# Substitutions in an antibody Fv against a DUF551 domain-containing protein

The target is a DUF551 domain-containing protein from Alphaproteobacteria.

Target sequence: MDRYPIATAPKDGLAIIVSHPDVGAFVMCWNPTATNHLFAPGQTGMWEAPDRSMTWKEGEDGPTEWSHLPA

Starting Fv, numbered sequentially along each chain: VH: QVQLVQSGAEVKKPGSSVKVSCKASGYTFSSHPISWVRQAPGQGLEWMGRIDPLDGTTNYAQKFQGRVTITADKSTSTAYMELSSLRSEDTAVYYCAREFDIFDRWGLTLYWGQGTTVTVSS VL: QSVLTQPPSASGTPGQRVTISCSGSSSNIGGNYVNWYQQLPGTAPKLLIYDNRNRPRGVPDRFSGSKSGTSASLAISGLQSEDEADYYCAAVDDSLDTVVFGGGIKLTVL

The predicted pose of the binder on its target:
């Protein structure tokens, strides 16, 4: 499976695999309106699981790579 | 790579204090809290407290309130834990750990220092 | 005494499935995610499971976590000798405003 830098990830709502080398990989979509005032004050837009059960903000502890879902 | 390198082992007398350092590298020091966890010989892990290096805000477990002081020096990317009025039961390995900020949770620690043995001898 | 309760020890033979329990309260496990740490002798703790069930990269899929009510479980399938270690559950406690650990469980592989 080819991995790409997170900076090239589609932010159009397409479900993709996002990953961090120390944490692992998750299926997520970009949600451009997601906010978290407590843990990411002033930040709008986050990676979000398709069922909206979790979000993953950008930054040093955010995903670093992405790949396509398997066909 | 995130690295936390702690100061060397210490032997202390009862009633004195100890200050353990934790030098961080591989990330933006001020953006991620550092927590301190100790482990007495043959015992379990015990959370002591944390510091947010951005503003110096600390949070201590009640057991250590009044004896522990956790500080951070942004200019050297180093956190410190000082424990005063030492007793023999403070003999332990002391770990620093950097919090990993994922899924909007706090208290998750992925990156740990190597530990510092503090021995309080009679 | 630890805020979270774990049995002090467990044992199994290679290939077995072992389940390690952790009991808490509504102020910790009931309202917050559970993390698990593995500690091999002479080493710093290593994150094994986070947010109840997620595995960091490099942790084998034979480790799994779950949570129900105020209790959490770590299951190890296909037990191997290198799994002999101490295992700690941890969670934030909203009442204490701290992280709390279980007392730890020593797993012996026979």
């Amino acid at each position: 499976m080819d991995r790409y830098p997170i900076a090239t990830a589609p932010k159009d709502g397409l479900a993709i695999i996002v990953s961090h080398p120390d944490v692992g990989a998750f299926v997520m979509c970009w949600n451009p309106t997601a906010t978290n005032h407590l843990f990411a004050p002033g930040q709008t837009g986050m990676w979000e699981a398709p069922d909206r059960s979790m979000t993953w903000k950008e930054g040093e502890d955010g995903p670093t790579e992405w790949s396509h879902l398997p066909a | 790579q995130v690295q936390l390198v702690q100061s060397g082992a210490e032997v202390k007398k009862p009633g004195s204090s100890v200050k353990v350092s934790c030098k961080a590298s591989g990330y933006t020091f001020s953006s991620h809290p550092i927590s301190w966890v100790r482990q007495a010989p043959g015992q379990g892990l015990e959370w002591m407290g944390r510091i947010d290096p951005l503003d110096g805000t600390t949070n201590y477990a009640q057991k250590f309130q009044g004896r522990v002081t956790i500080t951070a020096d942004k200019s050297t990317s180093t956190a410190y834990m000082e424990l005063s009025s030492l007793r023999s039961e403070d003999t332990a390995v002391y770990y620093c750990a950097r919090e990993f900020d994922i899924f909007d949770r706090w208290g998750l620690t992925l990156y740990w220092g190597q530990g510092t043995t503090v021995t309080v001898s009679s | 005494q630890s805020v979270l309760t774990q049995p002090p020890s467990a044992s199994g033979t290679p290939g077995q499935r072992v389940t390690i329990s952790c009991s808490g309260s509504s102020s910790n496990i009931g309202g917050n995610y559970v993390n698990w740490y593995q500690q091999l002798p002479g080493t710093a703790p290593k994150l094994l499971i986070y947010d109840n069930r997620n595995r960091p990269r490099g942790v084998p899929d034979r480790f799994s976590g779950s949570k129900s009510g105020t209790s959490a479980s770590l299951a190890i399938s296909g037990l191997q000798s290198e799994d002999e270690a101490d295992y700690y559950c941890a969670a934030v406690d909203d009442s204490l405003d701290t992280v709390v650990f279980g007392g730890g469980i020593k797993l012996t592989v026979l």

Every structure and outcome described here is a computed prediction, and none rests on a binding measurement.

1. What does heavy Asp101→Glu, in CDR-H3, do to the starting design? It is predicted to strengthen binding. Both acids form a salt bridge with target Lys57 and a backbone hydrogen bond to target Asp61. Glutamate gives up packing against Lys57 here and brings its charge near Asp61, so the contacts offer no clear reason for the gain. The substitution joins the parent sequence, the best design so far, from which each step starts.

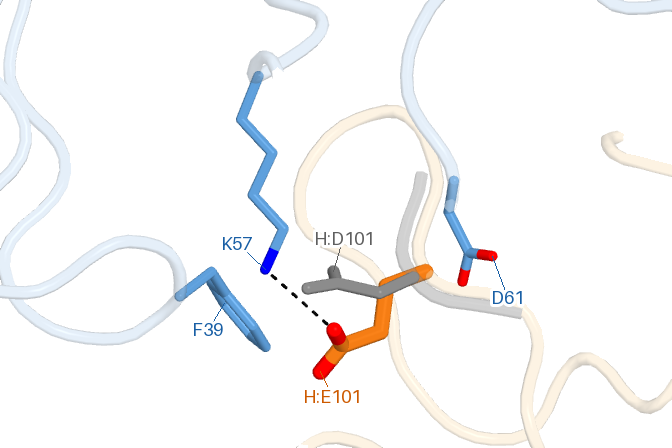
Heavy Asp101→Glu, with the old side chain in gray, the new one in orange, and target Phe39, Lys57 and Asp61 in blue. Each close-up shows one of several predicted models, with close polar atoms joined by dashes; only those that persist from model to model count as bonds in the text.

2. How does heavy Arg105→Trp + light Pro56→Glu, in CDR-H3 and CDR-L2, compare with the parent sequence? It ranks lower and is dropped. Before and after, heavy position 105 only grazes target Phe39, and light position 56 target Asp22 and Val23. Light Asn54 loses its packing on target Phe26. An acid near Asp22 may be unfavorable, but the two effects cannot be separated.

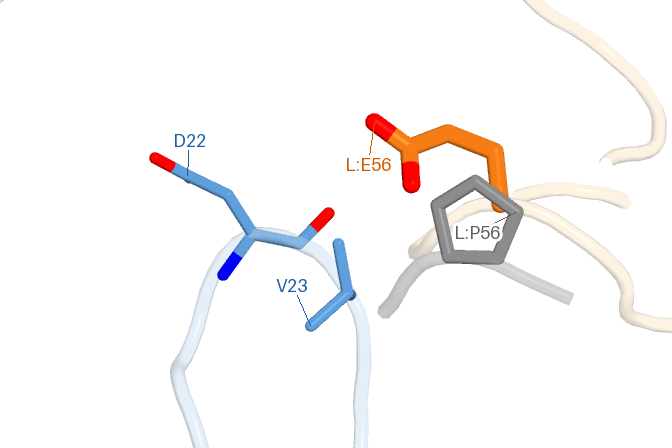
Light Pro56→Glu beside target Asp22 and Val23.

3. What follows from the framework substitution light Tyr50→Phe? It is expected to enhance affinity greatly and is carried forward. The ring still rests against target Val23 and Phe26, while the hydroxyl and its hydrogen bond to the Val23 backbone are gone. Burying a hydroxyl means stripping away its water, and on this nonpolar patch that probably costs more than the bond repays.

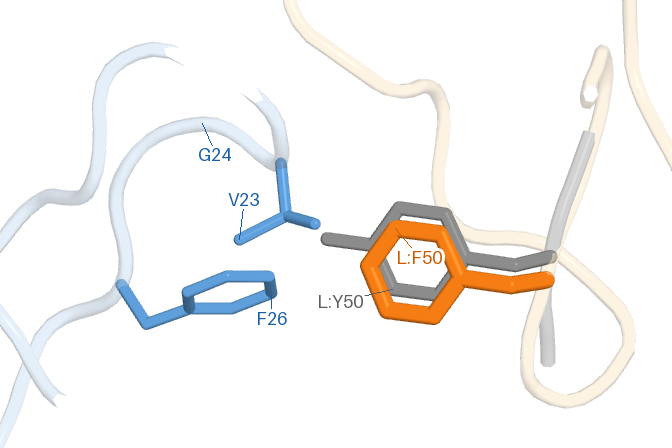
Light Tyr50→Phe with target Val23, Gly24 and Phe26.

4. Where does light Tyr33→Gly, in CDR-L1, rank? It is about level with the parent sequence, which stays as it is. Neither residue has a lasting contact with the target, which may be why the ring is dispensable. Elsewhere, heavy Glu101 replaces heavy Asp104 against target Phe39, and heavy Phe103 leaves target Trp56, with little net effect.

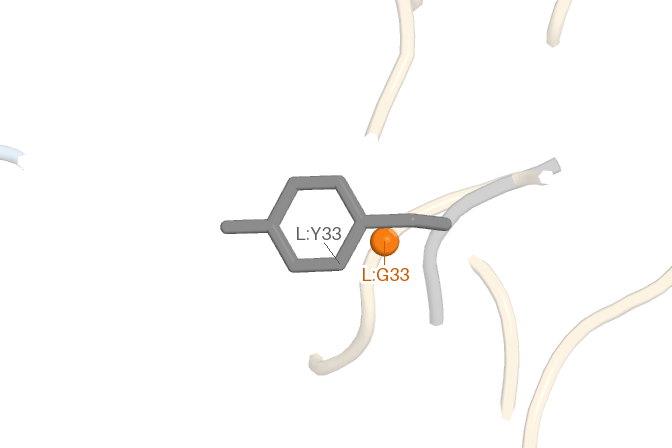
Light Tyr33→Gly, with no target residue near enough to be drawn.

5. How does the design fare with heavy Tyr111→Gly, at the end of CDR-H3? It scores far below the parent sequence. Tyrosine both hydrogen-bonds to target Asp22 and lies against it, whereas glycine makes no stable contact. New packing between heavy Ile102 and target Asp61 does not compensate. The tyrosine, which is retained, appears to anchor this end of the loop.

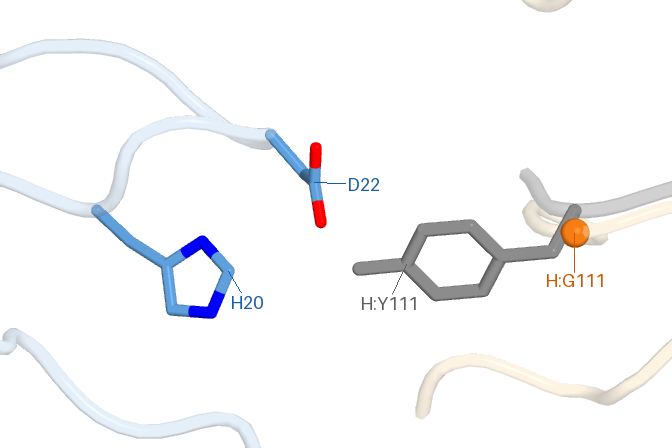
Heavy Tyr111→Gly with target His20 and Asp22.

6. What is the effect of heavy Arg105→Gly in CDR-H3? It is predicted to weaken binding and is set aside. Arginine only brushes target Phe39, yet its neighbors suffer without it: heavy Phe103 loses target Phe26, and heavy Asp104 loses target Asn36 and Phe39. Light Arg53 gains bonds to target Asp51 and Ser53, without offsetting the loss. A flexible glycine may unsettle the loop.

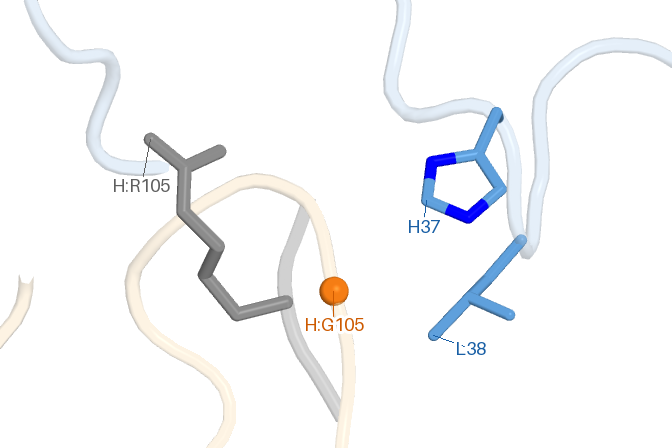
Heavy Arg105→Gly near target His37 and Leu38, with the old binder laid onto the new pose.

7. What happens with heavy Phe103→Leu + heavy Asp104→Glu, both in CDR-H3? The pair ranks far lower and is discarded. Phenylalanine packs against target Phe26, Met54 and Trp56, while leucine reaches Met54 and Thr55. Glutamate touches target Asn36 and Phe39 but lacks aspartate's hydrogen bonds to Asn36 and Thr55. Lost aromatic packing, lost polar geometry or both could be responsible.

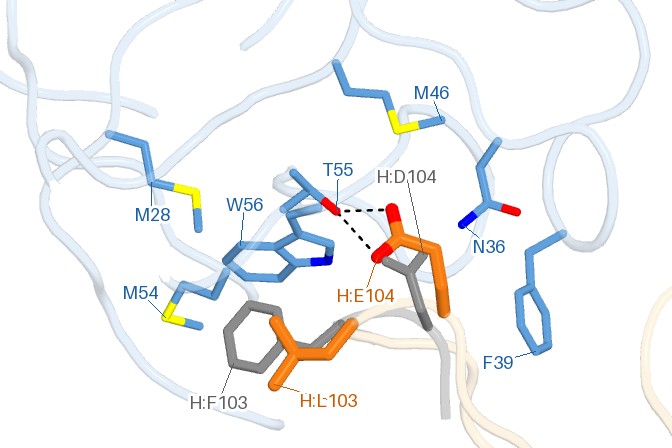
Heavy Phe103→Leu + heavy Asp104→Glu among target Met28, Asn36, Phe39, Met54, Thr55 and Trp56.

8. How does light Phe50→Tyr + light Pro56→Leu, in the framework and CDR-L2, turn out? It is expected to reduce affinity and is not adopted. Leucine settles against target Val23, which proline scarcely reaches, and tyrosine restores the hydrogen bond to that residue's backbone. Since step 3 isolates the hydroxyl as unfavorable, tyrosine is the likelier cause.

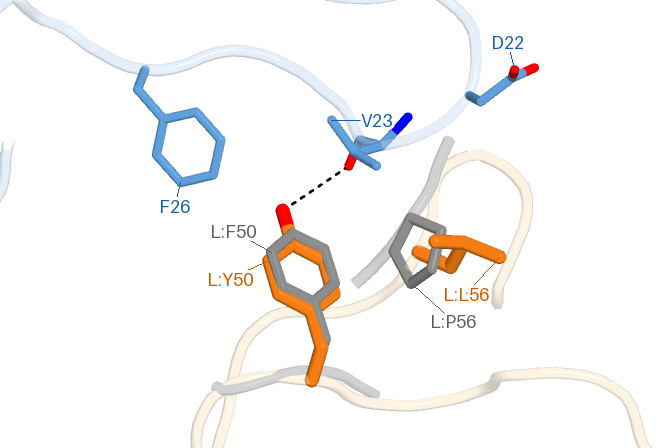
Light Phe50→Tyr + light Pro56→Leu with target Asp22, Val23 and Phe26.

9. What does heavy Arg105→Ile do in CDR-H3? Predicted binding is essentially unchanged, and arginine stays. Both side chains make only glancing contact with target Phe39. Taken with step 6, this suggests that the positive charge is unnecessary and that glycine's penalty has more to do with loop shape.

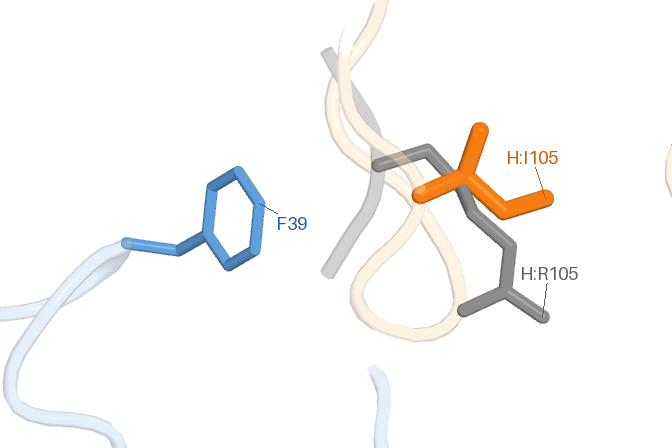
Heavy Arg105→Ile beside target Phe39.

10. Where does heavy Ile102→Tyr, in CDR-H3, place the design? It scores far below the parent sequence and is dropped. Isoleucine fits against target Val23 and Trp56, but tyrosine hardly meets Trp56. Packing also disappears between heavy Glu101 and target Lys57, and between light Asn54 and target Phe26. The long, polar-tipped ring probably cannot fit a space suited to a compact hydrophobe.

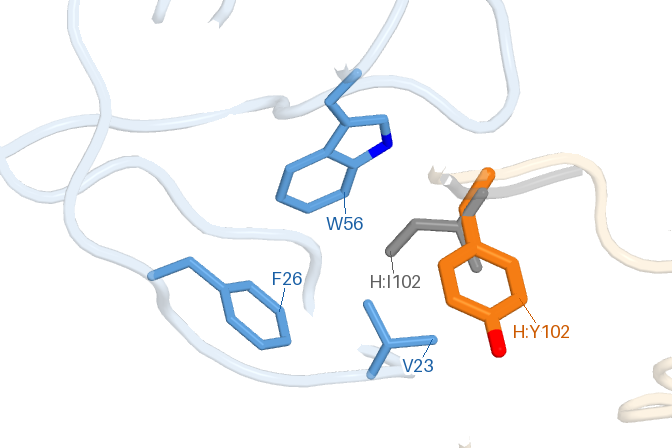
Heavy Ile102→Tyr with target Val23, Phe26 and Trp56.

11. What comes of heavy Glu101→Asn + light Asn54→Trp, in CDR-H3 and CDR-L2? Together they are predicted to weaken binding sharply, and neither is kept. Heavy Asn101 preserves the backbone hydrogen bond to target Asp61 but loses the salt bridge and packing with target Lys57. Tryptophan keeps contact with target Phe26 and adds target Met54. The missing charge pair is a plausible cause, though tryptophan's bulk may contribute.

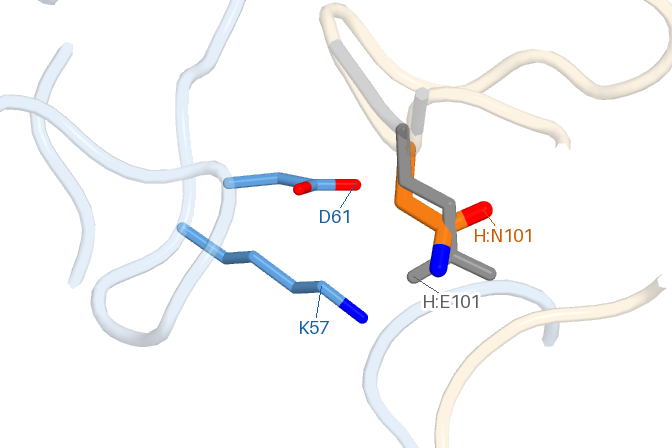
Heavy Glu101→Asn with target Lys57 and Asp61.

12. How does heavy Asp104→Trp + heavy Leu110→Arg, both in CDR-H3, compare? It ranks far lower and is rejected. In the parent sequence, aspartate hydrogen-bonds to target Asn36 and Thr55, and leucine lies against target Asp22. The variant cannot be placed reliably on the target, so its contacts are unknown and neither substitution can be singled out.

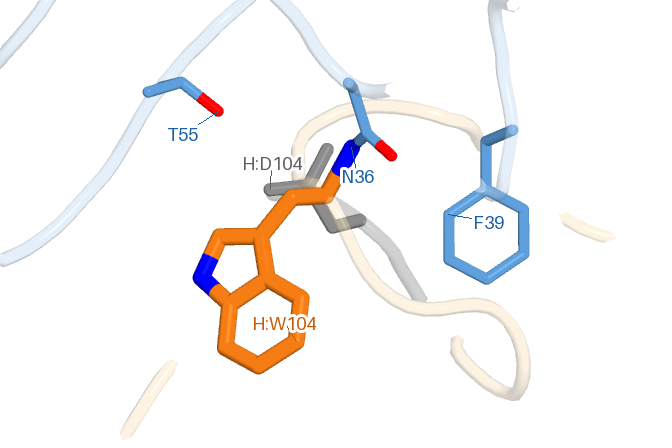
Heavy Asp104→Trp with target Asn36, Phe39 and Thr55.

13. What is expected of heavy Phe100→His in CDR-H3? A large reduction in affinity is predicted, so phenylalanine remains. Histidine still meets target Val23 and Asp61 but no longer packs against target His20, and heavy Asp104 loses its hydrogen bond to target Asn36. A smaller, more polar ring seems to fill this site less well.

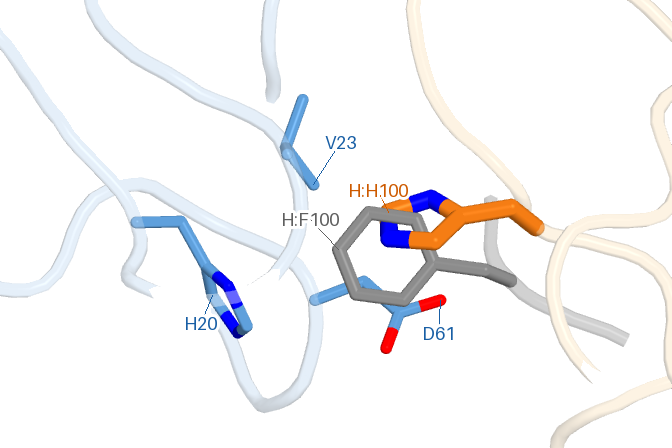
Heavy Phe100→His with target His20, Val23 and Asp61.

14. How does the design respond to heavy Trp106→Met + light Arg55→Trp, in CDR-H3 and CDR-L2? It scores far below the parent sequence, which stands. Old and new residues alike only skim the target, heavy position 106 at target Phe39 and light position 55 at target Val23. These contacts do not explain the drop.

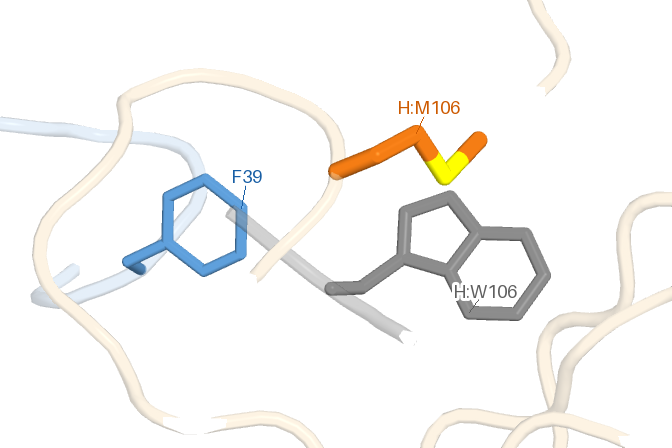
Heavy Trp106→Met beside target Phe39.

15. What happens with heavy Thr109→Leu + light Pro56→Leu, in CDR-H3 and CDR-L2? The pair ranks higher, and both enter the parent sequence. Light Leu56 turns a marginal contact with target Val23 into nonpolar packing. Heavy position 109 has no persistent target contact either way, but its loop adjusts: heavy Glu101 gains packing on target Phe39 and Asp61, and heavy Phe103 gains a backbone hydrogen bond to target Asn36 while leaving target Trp56. Neither substitution is tested alone, so the credit cannot be divided.

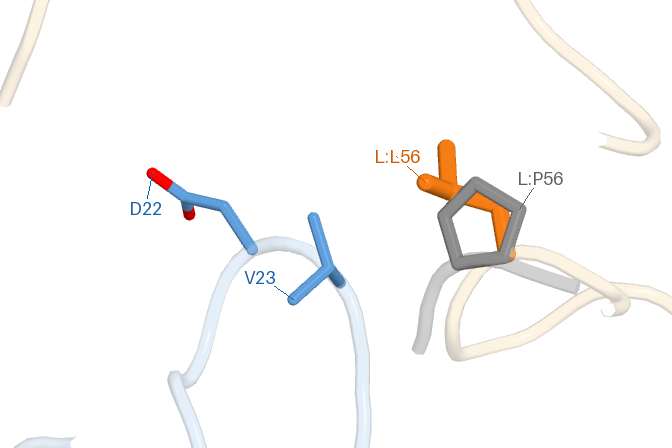
Light Pro56→Leu beside target Asp22 and Val23.

16. What does heavy Phe100→Arg do in CDR-H3? It is expected to reduce affinity greatly and is discarded. Arginine keeps the packing on target His20, Val23 and Asp61, and even adds hydrogen bonds to His20 and the Asp61 backbone, while neighboring loop contacts rearrange. Its own contacts therefore do not explain the loss. As with histidine, burying a polar group here may be costly.

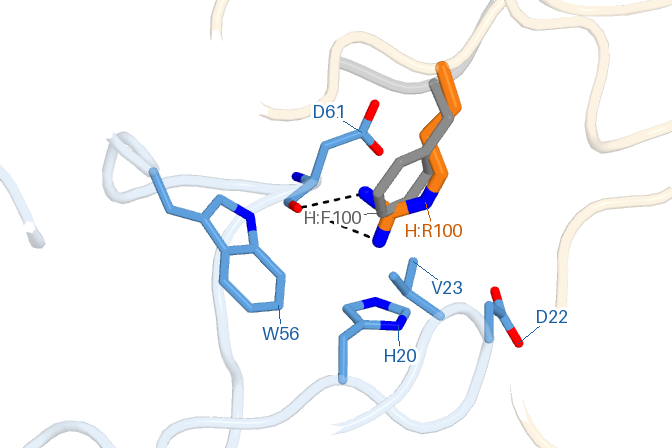
Heavy Phe100→Arg among target His20, Asp22, Val23, Trp56 and Asp61.

17. Where does heavy Asp104→Asn, in CDR-H3, rank? It roughly ties with the parent sequence, and aspartate stays. Asparagine holds the hydrogen bond to target Thr55 and trades the one to target Asn36 for one to the backbone of target Ser53. Size and hydrogen bonding appear to matter more here than charge.

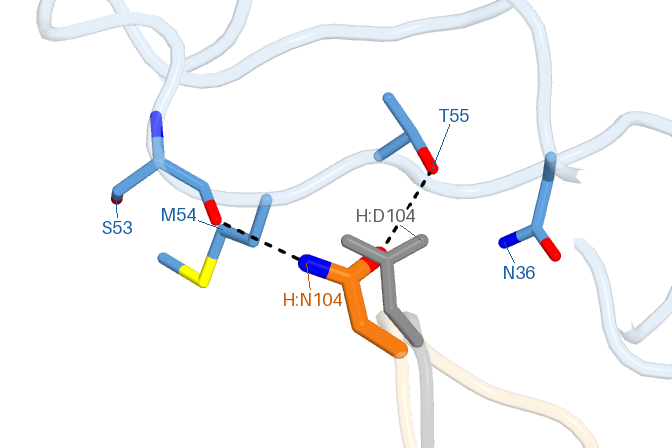
Heavy Asp104→Asn with target Asn36, Ser53, Met54 and Thr55.

18. What is the effect of heavy Trp106→Ile in CDR-H3? Expected affinity is about the same, and the substitution is not carried forward. Isoleucine packs against target Leu38 and Phe39, which tryptophan only grazes. Heavy Phe103 regains target Trp56, but heavy Asp104 loses its hydrogen bond to target Thr55, so gains and losses may cancel.

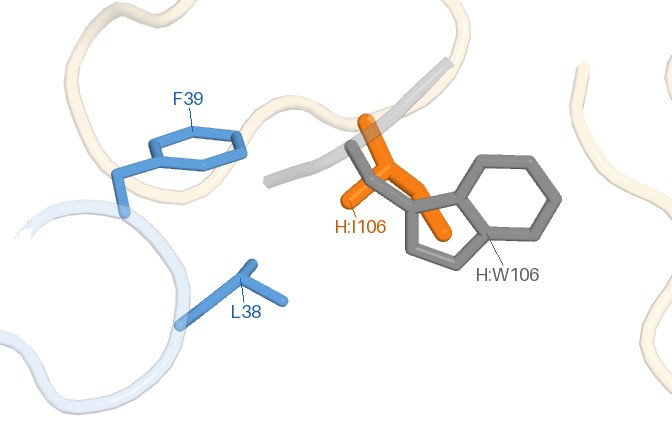
Heavy Trp106→Ile with target Leu38 and Phe39.

The best design overall carries heavy Asp101→Glu + heavy Thr109→Leu + light Tyr50→Phe + light Pro56→Leu. It scores far above the start, and its interface is predicted with confidence.

Final sequence: VH: QVQLVQSGAEVKKPGSSVKVSCKASGYTFSSHPISWVRQAPGQGLEWMGRIDPLDGTTNYAQKFQGRVTITADKSTSTAYMELSSLRSEDTAVYYCAREFEIFDRWGLLLYWGQGTTVTVSS VL: QSVLTQPPSASGTPGQRVTISCSGSSSNIGGNYVNWYQQLPGTAPKLLIFDNRNRLRGVPDRFSGSKSGTSASLAISGLQSEDEADYYCAAVDDSLDTVVFGGGIKLTVL

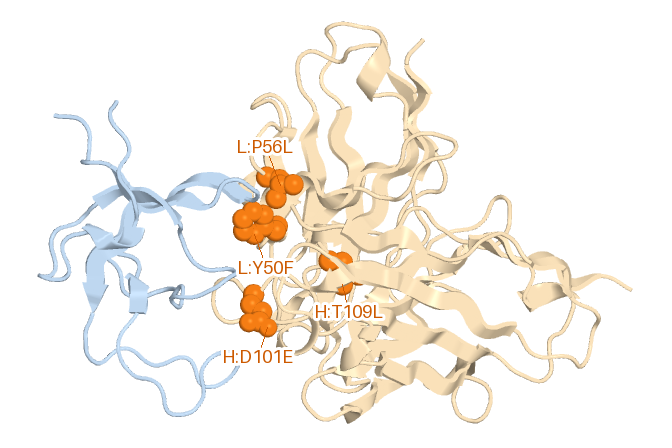
The whole final complex, with the target in pale blue, the binder in pale orange and side chains that differ from the start as orange spheres.

The predictions favor a nonpolar center built on CDR-H3. They prefer phenylalanine at heavy position 100, against target His20, Val23 and Asp61, and a compact hydrophobe at heavy 102, against target Phe26 and Trp56. Heavy Phe103 covers target Phe26, Met28 and Met54, although it is never varied alone. On the light chain, phenylalanine without a hydroxyl suits position 50, over target Val23 and Phe26. Light Leu56 also meets Val23 and is favored in combination with heavy Leu109.

Around that center, the predictions favor glutamate at heavy 101, facing target Lys57, a short hydrogen-bonding side chain at heavy 104, facing target Thr55, and tyrosine at heavy 111, facing target Asp22. Heavy Thr28 and His32 bond to target Glu60, and heavy Arg98 pairs with target Asp61, but no step tests them. The choices to avoid are polar or charged residues at heavy 100, tyrosine at heavy 102 or light 50, and glycine at heavy 105 or 111. On this target, an extra hydrogen bond in the nonpolar center does not ensure stronger predicted binding.